The target is an acyl-CoA thioesterase from Campylobacterota, or possibly one domain of it: MKIYKYQFKVQSGDIDFNGHVNNVTYLEWMIDAATKHSASVGYGYEKCLELGGTWVAKSHAIEYKKPAFENDKLQMKTWIKDIGKLMSTRRYELTRPSDGALICEGKTEWVFVDSKKMRPMKIPQEIIEGFENY

The starting binder is a nanobody, numbered sequentially along its chain rather than by an antibody scheme: QVQLQESGGGLVQAGGSLRLSCAASGSISRIRIMGWYRQAPGKQRELLASITRSGVAEYADSVKDRFTISRDNAKNTVYLQINSLKPEDTAVYYCNSLDYGLFGAEESYWGQGTQVTVSS

The two are predicted to dock like this:
Amino acid sequence: MKIYKYQFKVQSGDIDFNGHVNNVTYLEWMIDAATKHSASVGYGYEKCLELGGTWVAKSHAIEYKKPAFENDKLQMKTWIKDIGKLMSTRRYELTRPSDGALICEGKTEWVFVDSKKMRPMKIPQEIIEGFENY
Amino acid sequence: QVQLQESGGGLVQAGGSLRLSCAASGSISRIRIMGWYRQAPGKQRELLASITRSGVAEYADSVKDRFTISRDNAKNTVYLQINSLKPEDTAVYYCNSLDYGLFGAEESYWGQGTQVTVSS
């Protein structure tokens, strides 16, 4: 339930032909946020592999509210909404602190899978506790 | 595929500094996060720092006051400035990338490592 957050600046490489942030870039930022949050609680990619599993995205949903532009400073917030036996629902909010704008909202359904068989497996309890205690 | 090549390691006296570099080549357009790890003899590999394409850096508490990660996206290169080195910083330093994989999975690539040895 604890919110993981950080700020970053929109780079020139994030801008599409139209002069605003490319829609695919928002997905990249969401996935980066999930990666950083997981690592921050001690259960990043490598640790999950040591436990026999890896996270795979089942679905992403993104709602684009307002455009972002080069050099905008943005704040990412992400948190786990629900965590079950095999899956977690992650939420994201991207805002621009300078004017308080809500830039986009996102959601990912993550499935924990056996890294060798690539079939769903039970999320190790220590991972669940890692996110709950942070 | 992504190939990672580290450089900049070597022998240095305590209190000294080194700048490690890691150049990426191959299928580099998919690289999301680059990072630095180290592994001392008999120890587990330790994450030191990571940096996203957007320049968001994270550091292990043990090194955050002495190490600085940076990234040049135009050169597909990540750097680690390691200052105020101590003998306990002696290790092989590895570059890592975490890329977009197929079907929503991530892919991880590793360099061969560069030795840093700190003499007292």

Every structure and effect on binding described here is a computed prediction, plausible but not measured.

## Variant 1: position 52

With isoleucine in place of Thr52 in the binder's CDR2 loop, the design ranks worse than the starting sequence, which remains the baseline. Threonine rests against the target's Asp32 and Lys36. Isoleucine trades its hydroxyl for extra hydrocarbon, and the complex has no reliable predicted arrangement, so there are no new contacts to explain the decline.

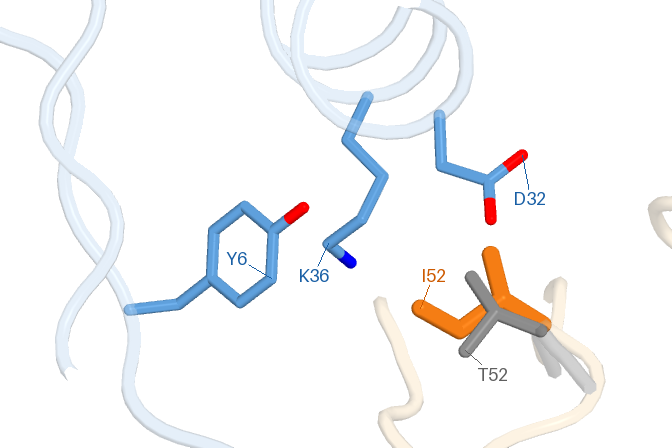
Isoleucine in place of Thr52 near Tyr6, Asp32 and Lys36, with the old side chain gray, the new one orange and target residues blue. Dashes in these pictures mark polar contacts in a single prediction; the description keeps to bonds found in a majority of the models.

## Variant 2: positions 52, 54 and 58

Isoleucine in place of Thr52, alanine in place of Ser54 and aspartate in place of Glu58 are together predicted to improve binding. All three CDR2 substitutions enter the baseline.

Ile52 keeps threonine's partners and reaches the target's Tyr6. Ala54 exchanges a hydrogen bond to Trp29 for packing against Phe8, while Asp58 retains the salt bridge to Lys36 but loses the hydrogen bond to Tyr4. The binder's Tyr37 also meets the target's Glu46. Nonpolar side chains plausibly suit the aromatic patch of Tyr6 and Phe8, though Ile52 evidently needs help from its companions.

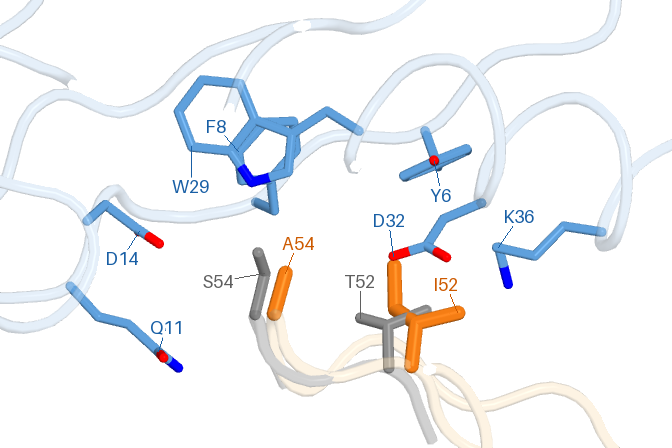
Isoleucine in place of Thr52 and alanine in place of Ser54, with target residues including Tyr6, Phe8, Trp29, Asp32 and Lys36.

## Variant 3: positions 98 and 106

In CDR3, aspartate in place of Leu98 and methionine in place of Glu106 are disfavored by the calculation. Both still touch the target's Tyr45, but Asp98 brings a negative charge close to its Glu46, a likely source of repulsion. Met106 loses a hydrogen bond to Thr35 and gains a backbone one to Tyr45. Contacts shift elsewhere too, so the cause is uncertain.

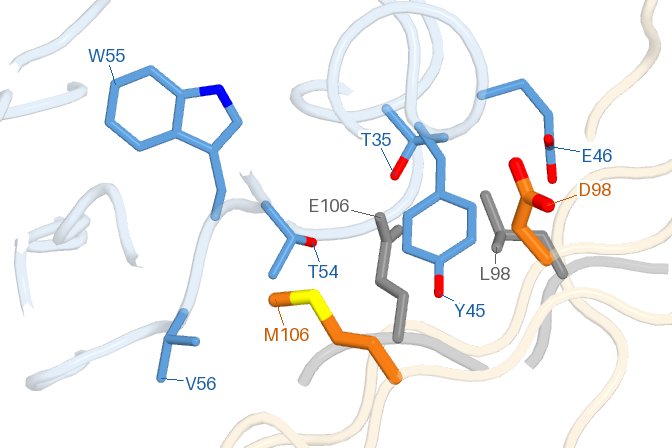
Aspartate in place of Leu98 and methionine in place of Glu106, near the target's Thr35, Tyr45 and Glu46.

## Variant 4: positions 52, 98 and 106

Lysine in place of Ile52, isoleucine in place of Leu98 and arginine in place of Glu106 rank far worse, and no dependable complex emerges. Lys52 could be repelled by the target's Lys36, against which isoleucine packs. The other two substitutions alter both shape and charge beside its Tyr45, and any of the three may contribute.

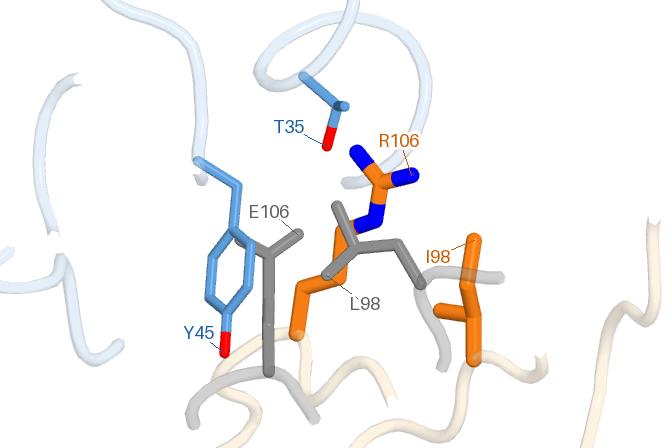
Isoleucine in place of Leu98 and arginine in place of Glu106, with the target's Thr35 and Tyr45.

## Variant 5: position 58

Tryptophan in place of Asp58 is predicted to impair binding. The large ring lies against the target's Ser40 but cannot form a salt bridge with Lys36, and the binder's CDR3 contacts also shift. The added packing seems poor compensation for the lost charge pair.

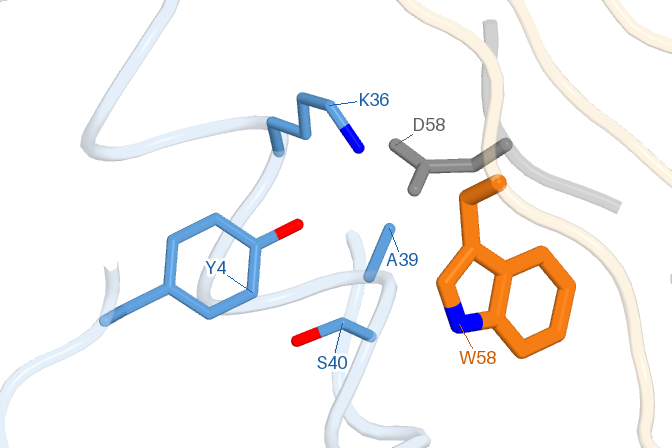
Tryptophan in place of Asp58, with the target's Tyr4, Lys36, Ala39 and Ser40.

## Variant 6: position 58

Glutamate in place of Asp58 leaves the ranking about the same, and the baseline keeps aspartate. The longer acid holds the salt bridge to the target's Lys36, recovers the hydrogen bond to Tyr4 and touches Ser40. Charge appears to matter more than length here.

This sequence differs from variant 1 only by the binder's Ala54. Alanine is therefore enough to turn the Ile52 design around in the calculation.

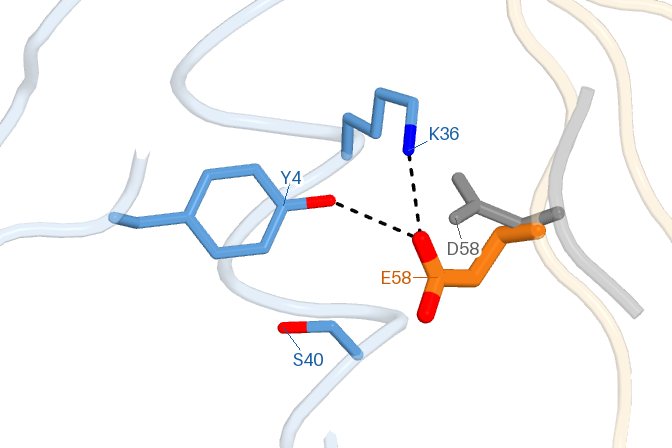
Glutamate in place of Asp58, with the target's Tyr4, Lys36 and Ser40.

## Variant 7: positions 52 and 107

The calculation strongly disfavors glutamate in place of Ile52 combined with aspartate in place of Glu107, finding no convincing placement for the binder. Glu107 only grazes the target's Tyr45, whereas Ile52 nestles among Tyr6, Asp32 and Lys36. An acid beside Asp32 is the likelier problem, although the two substitutions are not tested separately.

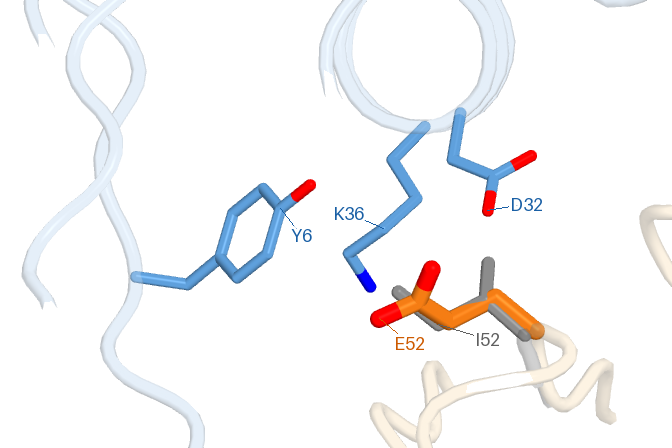
Glutamate in place of Ile52, overlaid on the earlier design's pose, with the target's Tyr6, Asp32 and Lys36.

## Variant 8: positions 58 and 103

With glycine in place of Asp58 and valine in place of Phe103, the design ranks far worse and its binding geometry is uncertain. Glycine removes the acid that pairs with the target's Lys36 and may loosen the backbone. Phe103 only brushes the target's Val56 and Ala57, but its ring could help shape CDR3.

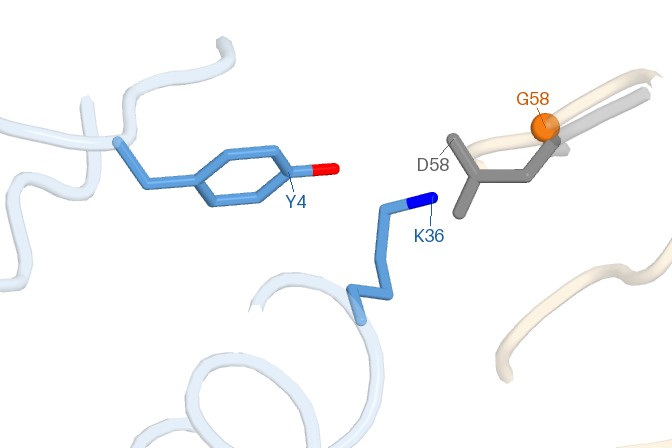
Glycine in place of Asp58, with the target's Tyr4 and Lys36.

## Variant 9: positions 96 and 104

Glycine in place of Asn96 and proline in place of Gly104 are predicted to impair binding severely, leaving no trustworthy model of the complex. Asn96 hardly touches the target's Glu46, while Gly104 makes a backbone hydrogen bond with its Ala57. Freeing the base of CDR3 while constraining its middle could distort the loop.

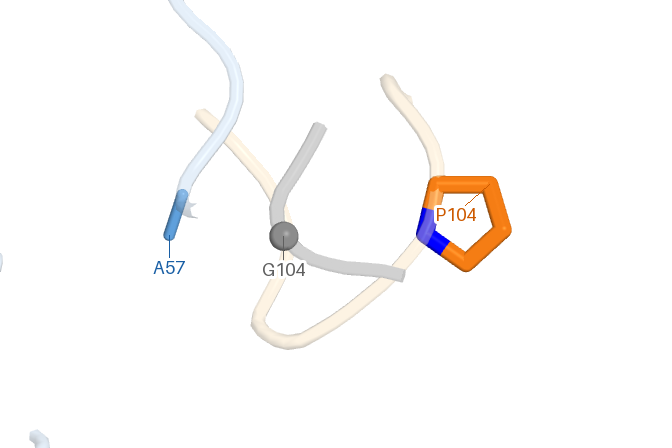
Proline in place of Gly104, overlaid on the earlier design's pose, with the target's Ala57.

## Variant 10: positions 52 and 104

Serine in place of Ile52 together with glutamate in place of Gly104 ranks far worse, without a well-defined complex. Serine is probably too small and polar to reproduce isoleucine's packing on the target's Tyr6, Asp32 and Lys36. Glu104 adds a charge where the loop meets the target's Ala57, which could also be costly.

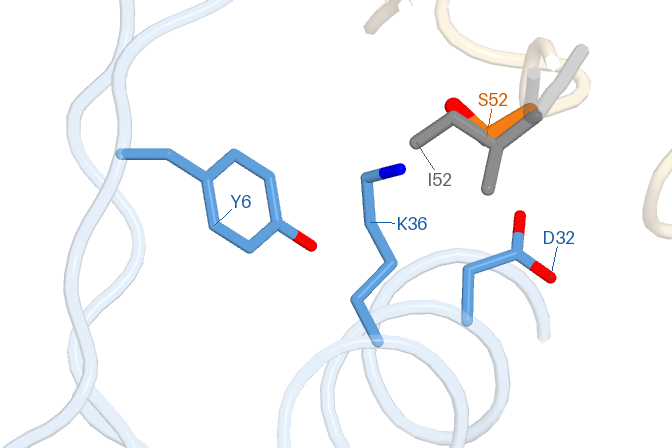
Serine in place of Ile52, with the target's Tyr6, Asp32 and Lys36.

## Variant 11: position 104

Leucine in place of Gly104 is predicted to make little difference to binding and is not carried forward. The backbone hydrogen bond with the target's Ala57 gives way to nonpolar contact with its Val56, apparently an even trade. This position does not strictly need glycine.

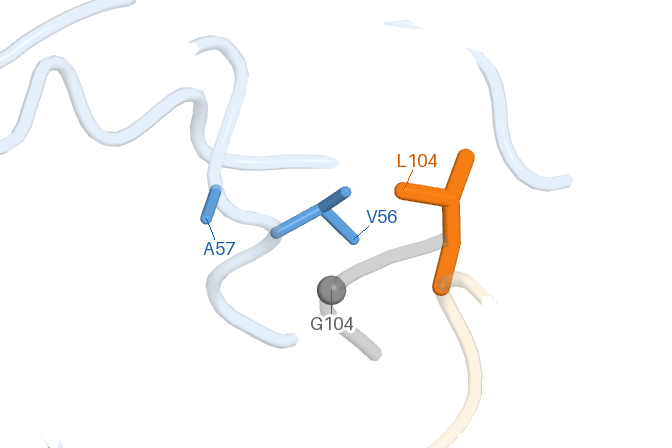
Leucine in place of Gly104, with the target's Val56 and Ala57.

## Variant 12: positions 104 and 105

Methionine in place of Gly104 and arginine in place of Ala105 rank level with the baseline, which stays unchanged. Met104 packs against the target's Ala57 instead of hydrogen bonding to it. Where alanine skims Trp55 and Val56, Arg105 reaches Met118 and bonds to the backbone of Ser115. The binder's Tyr37 loses touch with Glu46, and the new contacts bring no net gain.

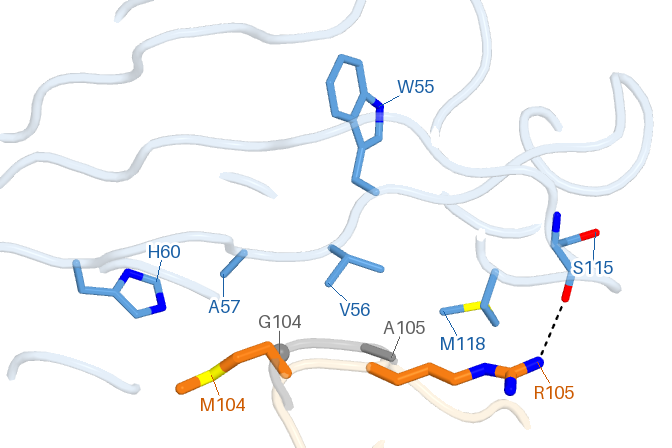
Methionine in place of Gly104 and arginine in place of Ala105, with target residues including Val56, Ala57, Ser115 and Met118.

## Variant 13: positions 56, 98 and 103

Threonine in place of Val56, tryptophan in place of Leu98 and tyrosine in place of Phe103 are heavily disfavored, and the binder's placement becomes unreliable. The binder's Val56 sits against the target's Tyr6, Phe8 and Lys36, where a hydroxyl may be unwelcome. Trp98 could crowd Tyr45, and Tyr103 adds polarity at the interface's edge. Their individual effects are unknown.

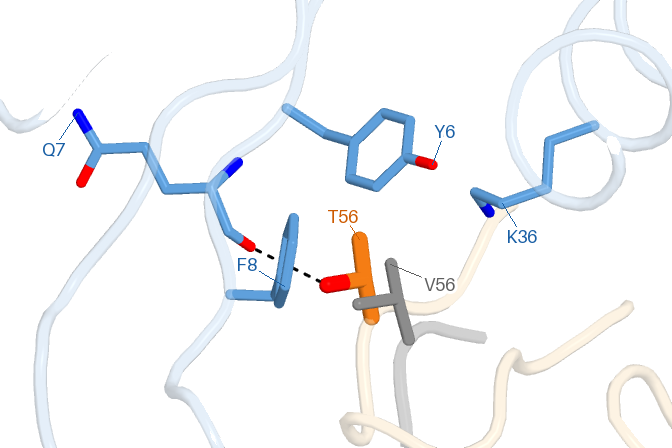
Threonine in place of the binder's Val56, with the target's Tyr6, Gln7, Phe8 and Lys36.

## Variant 14: positions 104 and 107

Pairing leucine in place of Gly104 with proline in place of Glu107 gives a design that ranks worse. Leu104 now scarcely reaches the target's Val56, Pro107 has no lasting contact, and the binder's Glu106 loses its hydrogen bond to Thr35. Since leucine alone is neutral, the proline is implicated, perhaps because it bends the loop unfavorably.

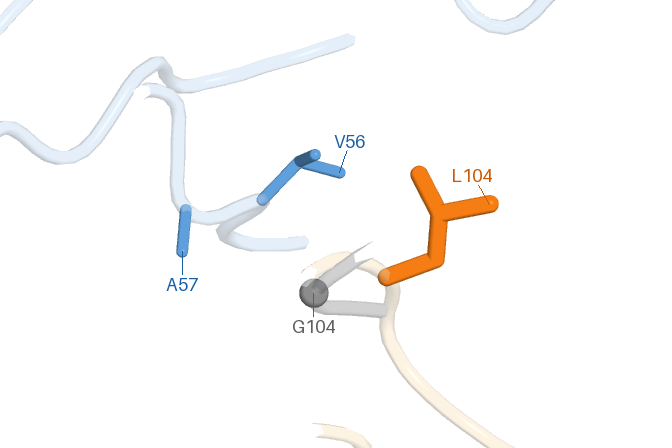
Leucine in place of Gly104, shown alongside the target's Val56 and Ala57.

## Variant 15: positions 53, 100 and 103

Glutamate in place of Arg53, leucine in place of Tyr100 and lysine in place of Phe103 are predicted to impair binding greatly, with no credible arrangement of the two proteins. Arg53 lightly touches the target's Gln11 and Asp32, so reversing its charge may invite repulsion. Leu100 removes a ring that lies against Glu28 and Ile31, and Lys103 puts a charge near the target's nonpolar Val56 and Ala57. Each is a plausible contributor.

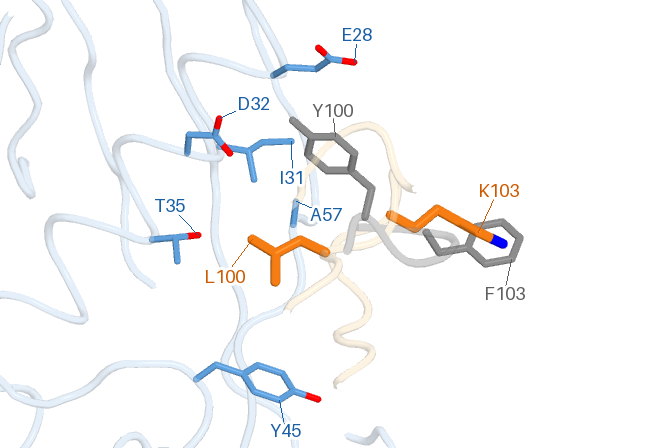
Leucine in place of Tyr100 and lysine in place of Phe103, overlaid on the earlier design's pose, with target residues including Glu28, Ile31 and Ala57.

## Variant 16: position 105

With methionine in place of Ala105, the ranking barely moves and the baseline stands. Alanine's glancing contacts become fuller packing against the target's Val56 and Met118. As with arginine here, simply reaching more of this surface does not seem to pay.

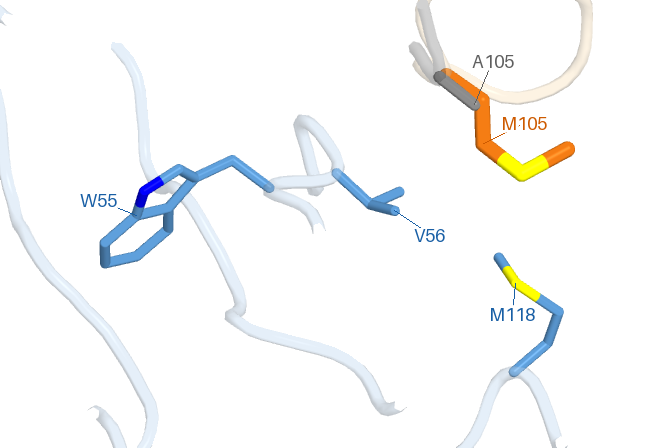
Methionine in place of Ala105, with the target's Trp55, Val56 and Met118.

## Variant 17: position 106

Proline in place of Glu106 is favored by the calculation and joins the baseline. It keeps the packing on the target's Tyr45 but gives up the hydrogen bond to Thr35, which the binder's Tyr100 now supplies as it moves off Glu28. The binder's Arg30 forms a salt bridge with Glu28, while Gly104 loses its backbone bond to Ala57.

Proline may hold CDR3 in a suitable shape while presenting a nonpolar ring to Tyr45. The result also suggests that losing Glu106's hydrogen bond does not by itself explain variants 3 and 14.

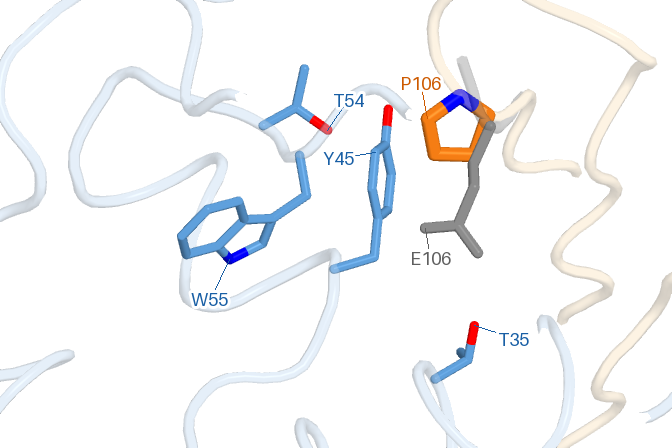
Proline in place of Glu106, with the target's Thr35, Tyr45, Thr54 and Trp55.

## Variant 18: positions 99 and 105

Serine in place of Asp99 and proline in place of Ala105 rank better than the Pro106 baseline, and both are kept. Pro105 packs against the target's Thr54 and Met118, which alanine only grazes. Neither residue at position 99 makes a steady contact. The binder's Tyr100 shifts from Thr35 to pack on and hydrogen bond with Asp32, and Arg30's salt bridge disappears.

Adjacent prolines may stiffen the loop further, and dropping an acid may suit the target's acidic helix. The credit cannot be divided between the two substitutions.

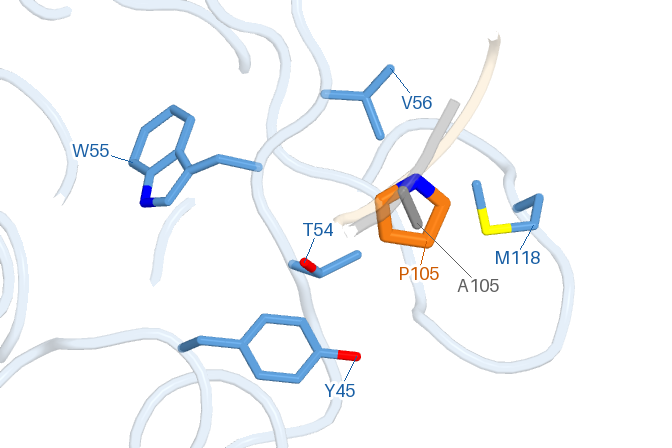
Proline in place of Ala105, with target residues including Thr54, Val56 and Met118.

## What the predictions favor

Variant 18 is the best design overall, ranking far better than the start with a confidently modelled interface. It carries Ile52, Ala54, Asp58, Ser99, Pro105 and Pro106: QVQLQESGGGLVQAGGSLRLSCAASGSISRIRIMGWYRQAPGKQRELLASIIRAGVADYADSVKDRFTISRDNAKNTVYLQINSLKPEDTAVYYCNSLSYGLFGPPESYWGQGTQVTVSS

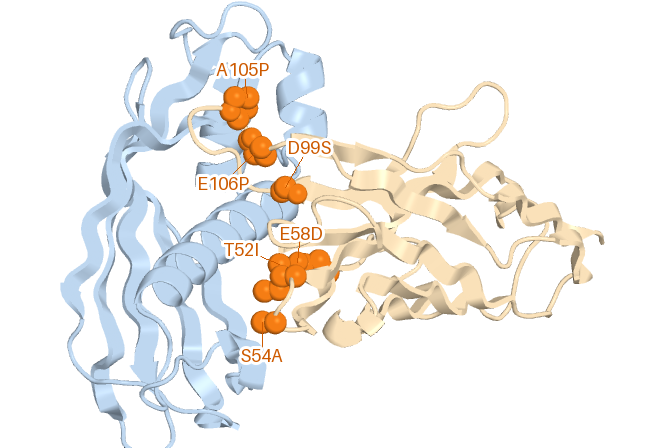
The whole final complex, with the target pale blue, the binder pale orange and side chains that differ from the start as orange spheres.

In CDR2, the predictions favor compact nonpolar side chains against the target's Tyr6 and Phe8: Ile52 together with Ala54, next to the binder's Val56. Position 58 wants an acid, either aspartate or glutamate, to pair with the target's Lys36.

Along the target's helix, the binder's Arg32 forms salt bridges with Glu28 and Asp32, Ile33 rests on Thr35, and Tyr100 engages Ile31 and Asp32. The target's Tyr45 is covered by the binder's Leu98, Pro106 and Ser108, and its Glu46 is met by Tyr37, Ser108 and Trp110. Several of these binder residues are never varied, so their roles rest on the modelled contacts alone.

In CDR3, the calculation favors proline at 106 and, alongside Ser99, at 105, whereas long side chains at 104 or 105 add contacts without benefit. It argues against losing the acid at 58 and, on evidence from combined substitutions, against charged or small polar residues at 52, an acid at 98 beside the target's Glu46, and proline at 104 or 107.